Engineer: The target is a HIT domain-containing protein.

Target sequence: MQTFLAYARFDLYPVSPGHLLLIPFRHVASFFEATEAEQAALLSLVHDARRLLDEQYAPDGYNIGVNIGAAAGQSVMHLHVHVIPRYQGDMEEPKGGVRGVIPGKRGY

Starting minibinder: QIFQLSIKQLEEVLEALKNNPEVFEEFLKLYKKMIEREKEEVGEEGVEETVVIMAGLSPEHAEIIEKIVKELFQ

Here is the predicted structure of the unmutated complex.
């Protein structure tokens, strides 16, 4: 039985200071193909990431997301959960958040 | 339990784990999977600059690793 299911690392090409990637050890491309235990471990790691990032970066907010499949922009076929810290003023019009995955659809 | 370690520090922890064979073998397998993944994604130089955060250990295994981390990097 594996005692570790996921790890995190800082993105080497961060969107913002403190951008973390949460990554399962097992090679799986999609969140939907992760086991329930792996999904629970990733969720627990999201909470750990927030505590670490709150302490080290004190962000004003977060975006959390995954890219699943080439149509959603997945380029590496291994699951990455993105935790992206956000800071007041880091963009001019932040309203919409993750809706911005299609840039012209962000606003509403 | 969270451990924030560079790859070099992780390798030092792995070396120290040799005194705990059960934990060592598990950690070695995970380490190898992670290194292979990271080399593919960020290249060999990128791996050297990587800081890793690990979680999900049982309380017993977490204590062993936490003690080693404390002894090595305090």
């Amino acid at each position: 039985m594996q005692t570790f299911l996921a790890y995190a690392r800082f993105d080497l090409y961060p969107v913002s200071p403190g951008h973390l990637l949460l990554i399962p050890f097992r090679h799986v491309a999609s969140f939907f193909e992760a086991t329930e235990a792996e999904q629970a471990a990733l969720l627990s790691l999201v909470h750990d990431a927030r505590r670490l990032l709150d302490e080290q970066y004190a962000p004003d907010g977060y975006n959390i997301g995954v890219n699943i499949g080439a149509a959603a922009g997945q380029s590496v076929m291994h699951l990455h959960v993105h935790v992206i810290p956000r800071y007041q003023g880091d963009m001019e019009e932040p309203k919409g958040g993750v809706r911005g995955v299609i840039p012209g659809k962000r606003g509403y | 339990q969270i451990f924030q370690l560079s790859i070099k520090q992780l390798e030092e922890v792995l070396e120290a784990l040799k005194n705990n064979p059960e934990v060592f073998e598990e950690f070695l397998k995970l380490y190898k999977k992670m290194i292979e993944r990271e080399k593919e994604e960020v290249g060999e130089e990128g791996v050297e600059e990587t800081v890793v955060i690990m979680a999900g250990l049982s309380p017993e295994h977490a204590e062993i690793i936490e003690k080693i981390v404390k002894e090595l990097f305090q």

Analyst: Every structure and effect here is a computed prediction, with nothing measured in a lab.

Engineer: What does I65K, in the binder's fourth helix, do?

Analyst: Predicted binding is weaker, so the starting design stays the parent. Ile65 rests against the target's Phe4, whereas lysine finds no lasting partner. The binder's Ile68 takes up Phe4 and its His61 reaches target Met1, but these apparently cannot make up for replacing a hydrophobic side chain with a charged one.

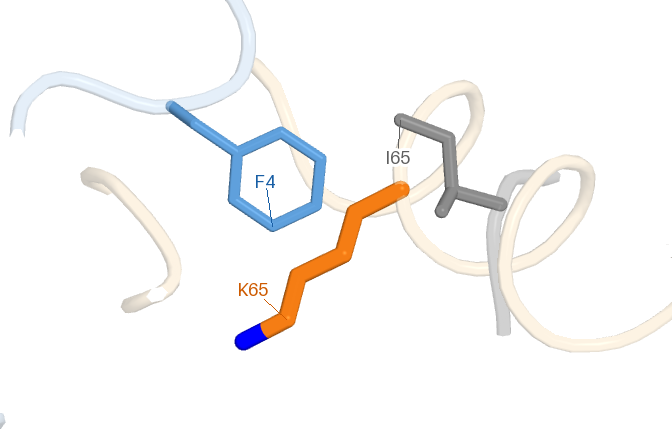
I65K near target Phe4, with the old binder laid onto the new pose, the old side chain gray, the new one orange and the target blue. Throughout, dashed lines are the polar contacts of just the one model drawn; a bond that most other predictions lack is treated as absent in the text.

Engineer: What about I53V, in the second strand?

Analyst: The modelled interface is about as good, and the edit is not kept. Valine preserves the backbone hydrogen bond to target Ala8 and the packing against Ala8 and Leu52. One carbon shorter, it loses target Phe10 and Leu20, though the binder's Gln4 now meets Phe10.

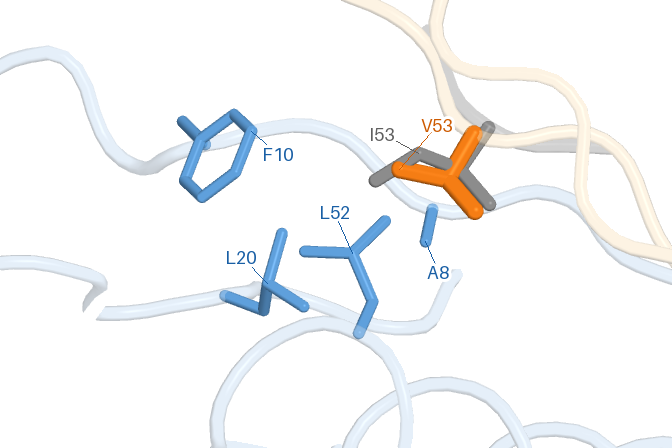
I53V with target Ala8, Phe10, Leu20 and Leu52.

Engineer: And I2V, in the N-terminal loop?

Analyst: Predicted binding is essentially unchanged, so Ile2 stays. Both side chains lie against target Asp48, suggesting the extra carbon adds little. Elsewhere, binder Lys33 settles against target Phe25.

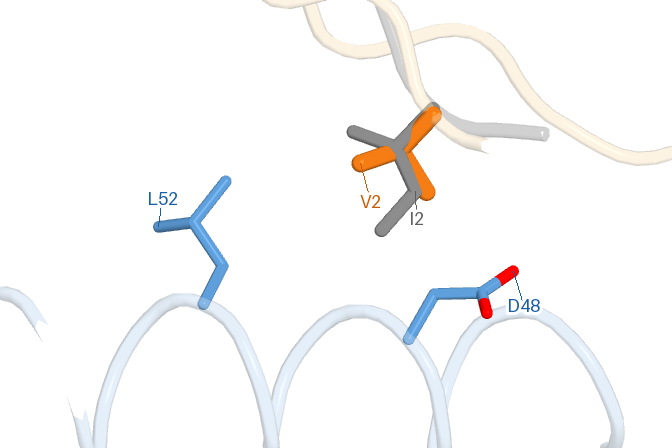
I2V beside target Asp48 and Leu52.

Engineer: How does a charge fare there, with I2R?

Analyst: It is computed to be neutral and is left out. Arginine could in principle pair with target Asp48, but it loses isoleucine's contact and forms no stable replacement. This position seems to contribute little.

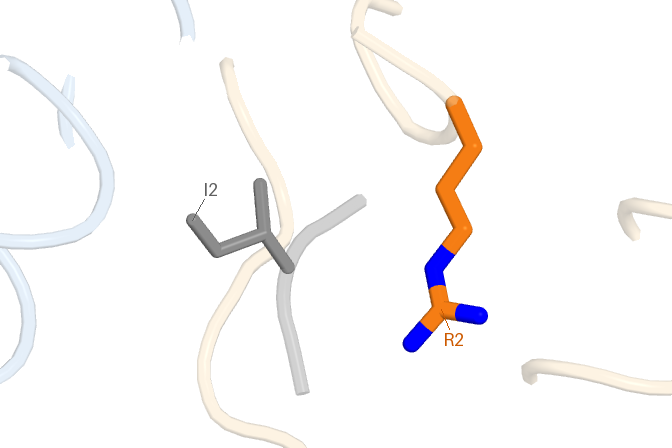
I2R, with the old binder laid onto the new pose and no target residue near enough to draw.

Engineer: What happens with E38M, in the second helix?

Analyst: It is predicted to bind about as well, and the parent stands. Glu38 touches target Tyr7 and Arg9, with a hydrogen bond to the first and a salt bridge to the second. Methionine retains only packing against Arg9. Binder Arg37 also trades its hydrogen bond to target His78 for packing against His27. Glu38's polar bonds appear dispensable here.

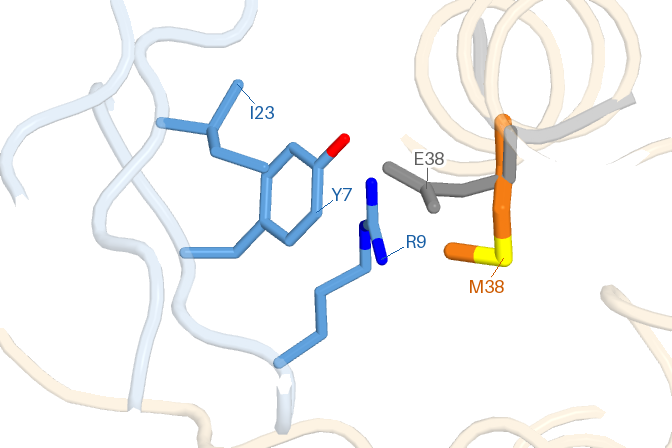
E38M with target Tyr7, Arg9 and Ile23.

Engineer: And M34W, one turn earlier?

Analyst: The modelled interface deteriorates, so Met34 stays. Tryptophan lies against target Tyr7 and Phe25 as methionine does, but binder Glu41 loses touch with target Val76. The bulky ring may seat the helix less well than a flexible chain.

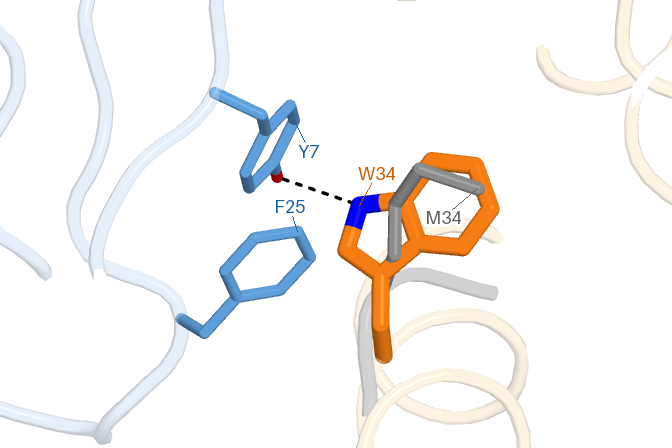
M34W with target Tyr7 and Phe25.

Engineer: What does A55P do in the loop after the second strand?

Analyst: It makes no real difference to predicted binding and is not adopted. Alanine only grazes target Phe4, Ala6, Leu45 and Asp48. Proline sits more firmly against Ala6, with no evident benefit.

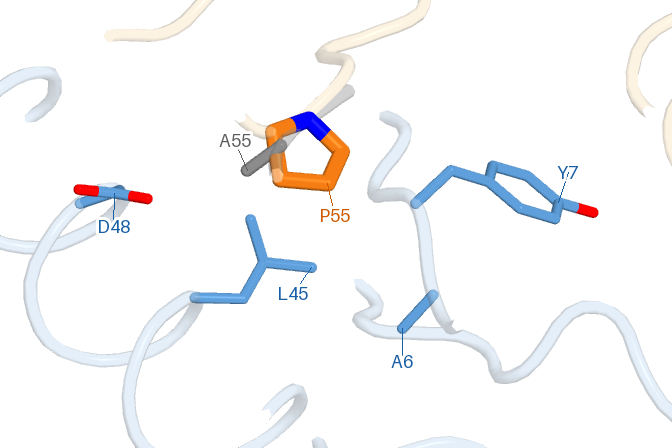
A55P among target Ala6, Tyr7, Leu45 and Asp48.

Engineer: Back on that strand, how does I53M fare?

Analyst: Predicted binding holds level, and Ile53 remains. Methionine keeps the backbone bond to target Ala8 and contacts with Ala8, Leu20 and Leu52, but loses Phe10. The binder's Val52 and Leu57 also let go of target Tyr7 and Phe4, respectively. With the backbone paired, several hydrophobic shapes seem acceptable.

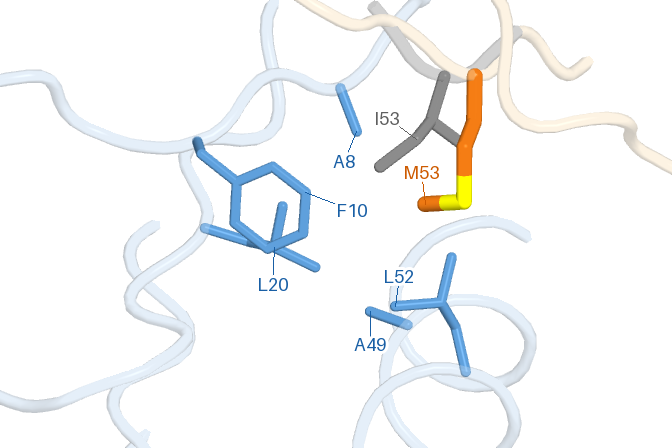
I53M with target Ala8, Phe10, Leu20, Ala49 and Leu52.

Engineer: What about E38Q?

Analyst: The computed effect is negligible, leaving the parent as it is. Glutamine gives up target Tyr7 and the salt bridge, yet still lies along target Arg9 and hydrogen-bonds to it. Binder Lys33 gains target Phe25, while binder Ile53 loses target Leu20. As with methionine, reaching Arg9 may matter more than charge.

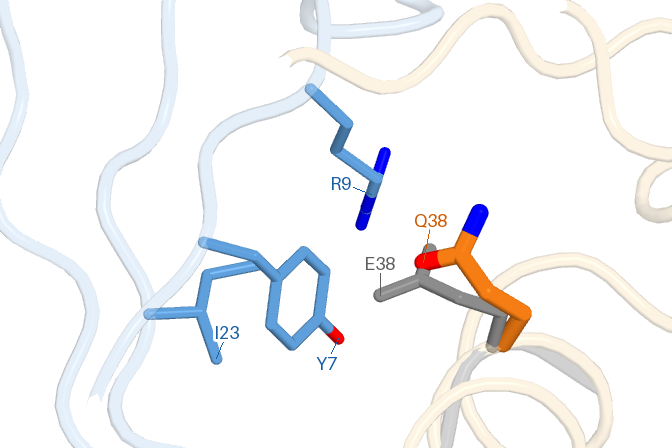
E38Q beside target Tyr7, Arg9 and Ile23.

Engineer: And M34Y?

Analyst: This variant is predicted to bind worse and is dropped. It cannot be placed reliably on the target, so what replaces methionine's contacts with target Tyr7 and Phe25 is unknown. Together with tryptophan, it suggests that large aromatics suit this position poorly.

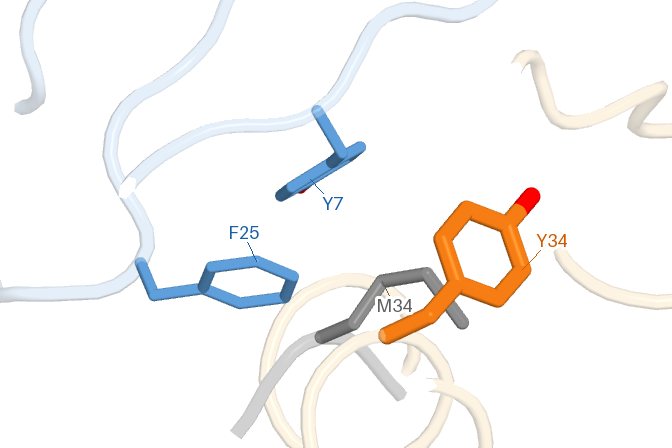
M34Y with target Tyr7 and Phe25.

Engineer: Further along the second helix, what does E41N do?

Analyst: It is computed to be unfavorable, so Glu41 stays. Glutamate forms a salt bridge with target Arg9, touches Val76 and hydrogen-bonds to His80. The shorter, neutral asparagine keeps only the His80 bond, and binder Arg37 goes from hydrogen-bonding target His27 to resting against it. Lost charge, lost reach or both could be responsible.

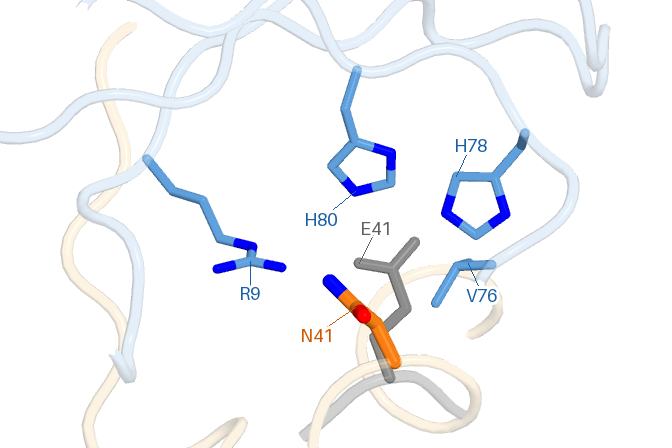
E41N with target Arg9, Val76, His78 and His80.

Engineer: How about T50L, in the loop before the second strand?

Analyst: The modelled interface improves, and this becomes the parent. Threonine touches only target Arg9, while leucine spans Arg9 and Leu12. Next door, binder Val51 gains a backbone hydrogen bond to target Phe10, which binder Gln4 now touches too. The added hydrophobic contact and longer strand pairing probably outweigh the packing lost between the binder's Val52, Ile53 and Met54 and the target's Tyr7, Leu20 and Phe4, respectively.

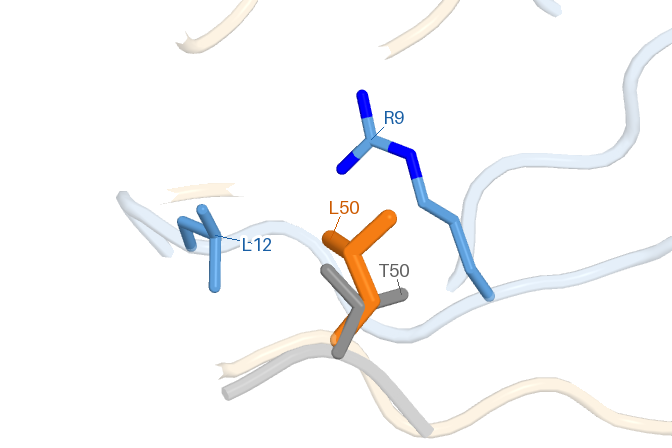
T50L with target Arg9 and Leu12.

Engineer: On that parent, what does the loop edit L57F do?

Analyst: Predicted binding is much weaker, and Leu57 stays. Phenylalanine still meets target Phe4, but the binder shifts. Its Gln4 and Arg37 lose hydrogen bonds to target Gln56 and His27, and its Met34 leaves target Tyr7, which binder Ile53 now touches. Accommodating the larger ring seems to disturb distant contacts in this parent.

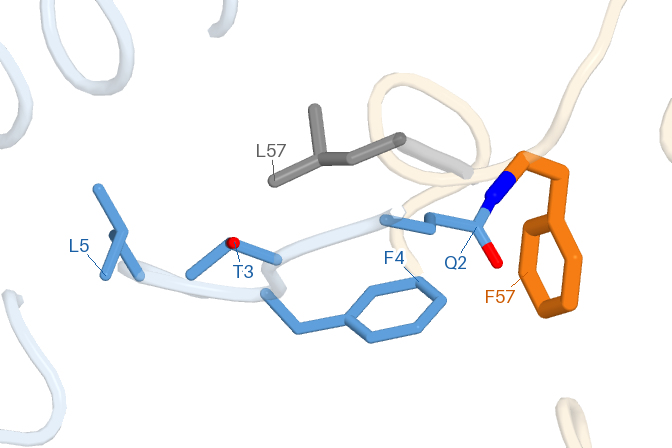
L57F with target Gln2, Thr3, Phe4 and Leu5.

Engineer: And a smaller residue, with L57V?

Analyst: It is predicted to bind much like the parent and is not kept. Valine still reaches target Phe4, so a smaller hydrophobic group appears sufficient. Binder Gln4 gains contact with target Leu52, while binder Arg37 loses its hydrogen bond to target His27.

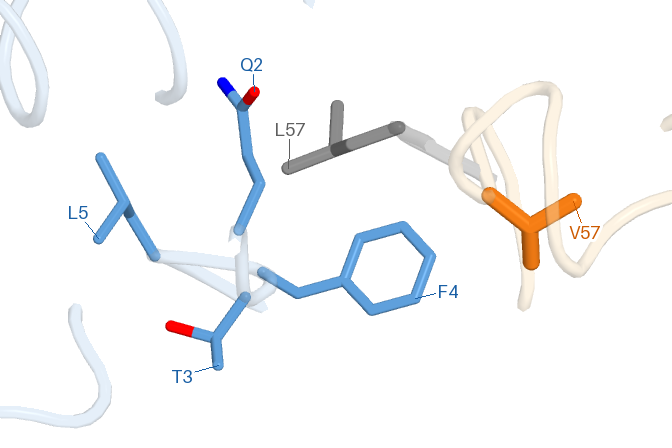
L57V with target Gln2, Thr3, Phe4 and Leu5.

Engineer: What comes of K33Q, in the second helix?

Analyst: The modelled interface neither improves nor deteriorates, so Lys33 remains. Lysine just brushes target Phe25, and glutamine is similarly loose against Gln2, Phe25 and Arg26, as expected at an interface's rim. New contacts from binder Glu26 and Met54 to target Thr3 and Phe4 bring no net gain.

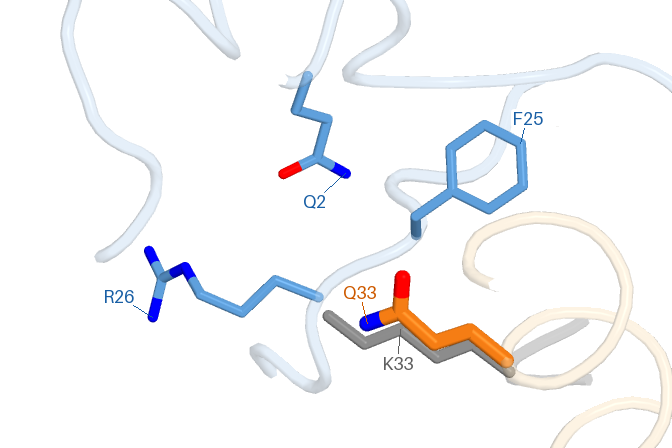
K33Q near target Gln2, Phe25 and Arg26.

Engineer: And P59V, at the start of the fourth helix?

Analyst: It is computed to be strongly unfavorable and is discarded. Pro59 has no persistent target contact, and the variant's placement is uncertain, so contacts do not explain this. Proline often suits a helix's first turn and may hold the local fold in shape.

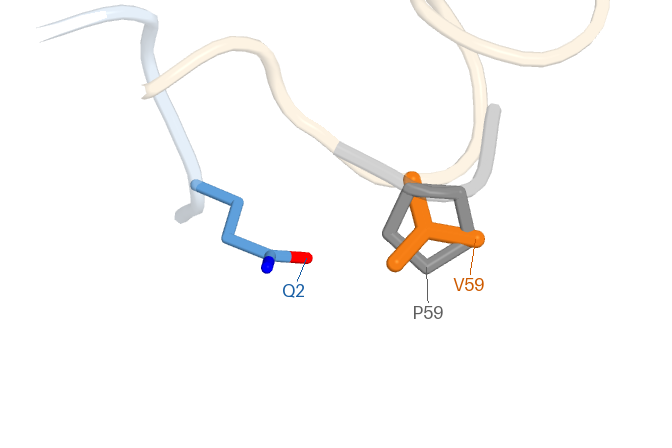
P59V near target Gln2, with the variant laid onto the parent's pose.

Engineer: What does E38D do?

Analyst: The design is predicted to bind far worse, so Glu38 stays. No dependable binding arrangement emerges to compare with glutamate's hold on target Tyr7 and Arg9. Aspartate keeps the charge but is one carbon shorter, whereas the longer, neutral methionine and glutamine are tolerated in the starting design. That points to reach, or to aspartate's poorer fit in helices.

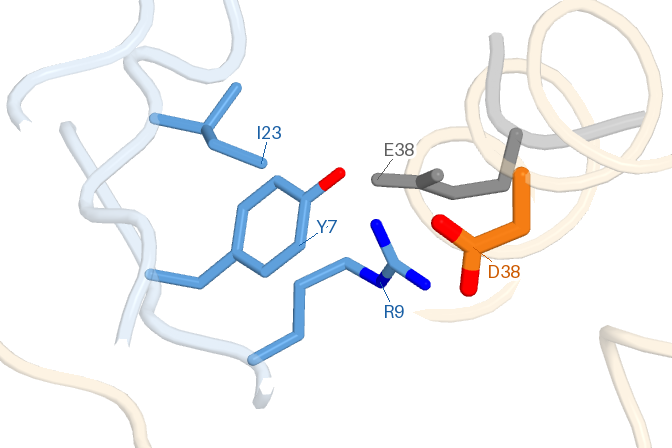
E38D with target Tyr7, Arg9 and Ile23.

Engineer: How does S58P fare, in the loop just before the fourth helix?

Analyst: Predicted binding is much stronger, making this the new parent. Neither serine nor proline keeps a contact with the target, and the only change elsewhere is that binder Gln4 leaves target Phe10. Contacts therefore offer no explanation. Proline may stiffen the loop in a shape suited to binding.

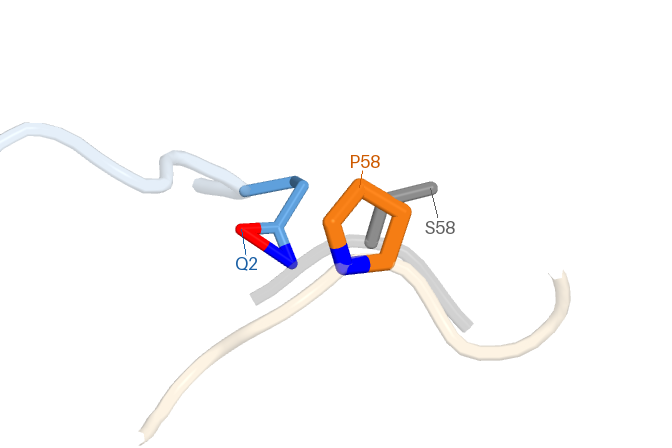
S58P near target Gln2.

Engineer: What does L57F do on this parent?

Analyst: This time predicted binding is about the same, and the edit is not kept. Either residue lies against target Phe4, and the only loss is binder Ala55's contact with target Asp48. The parents in the two L57F steps differ only by S58P, so the proline appears to make the ring tolerable.

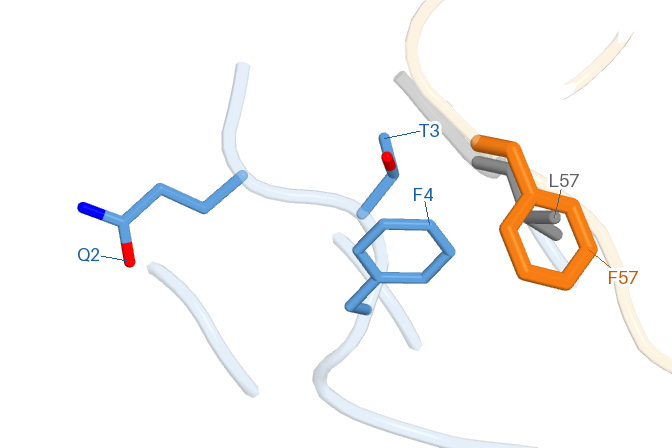
L57F with target Gln2, Thr3 and Phe4.

Engineer: Which design is best overall?

Analyst: T50L+S58P, which has a confidently modelled interface and is predicted to bind far better than the start.

Its sequence: QIFQLSIKQLEEVLEALKNNPEVFEEFLKLYKKMIEREKEEVGEEGVEELVVIMAGLPPEHAEIIEKIVKELFQ

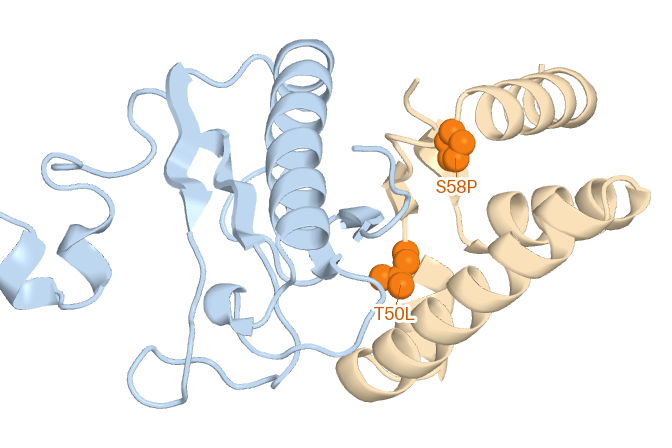
The final complex, with the target pale blue, the binder pale orange and the side chains changed by T50L+S58P as orange spheres.

Engineer: What does this target want from a binder?

Analyst: The predictions favor a binder strand whose Val51 and Ile53 pair with the backbone of target Phe10 and Ala8. Isoleucine, valine or methionine serves at position 53, and leucine at 50 extends the hydrophobic contact to target Leu12.

On the second helix, they favor flexible Met34 against target Tyr7 and Phe25, a long side chain at 38 that reaches target Arg9, and Glu41 linking target Arg9 and His80. Binder Arg37 bonds to target His27 and His78, though no edit tests it. Near target Phe4, they favor hydrophobic residues at binder positions 57 and 65, along with prolines at 58 and 59, which probably act through backbone shape. Binder positions 2 and 33 appear permissive.

The predictions argue against large aromatics at 34, aspartate at 38, asparagine at 41, valine at 59 and lysine at 65, and against phenylalanine at 57 unless Pro58 is present.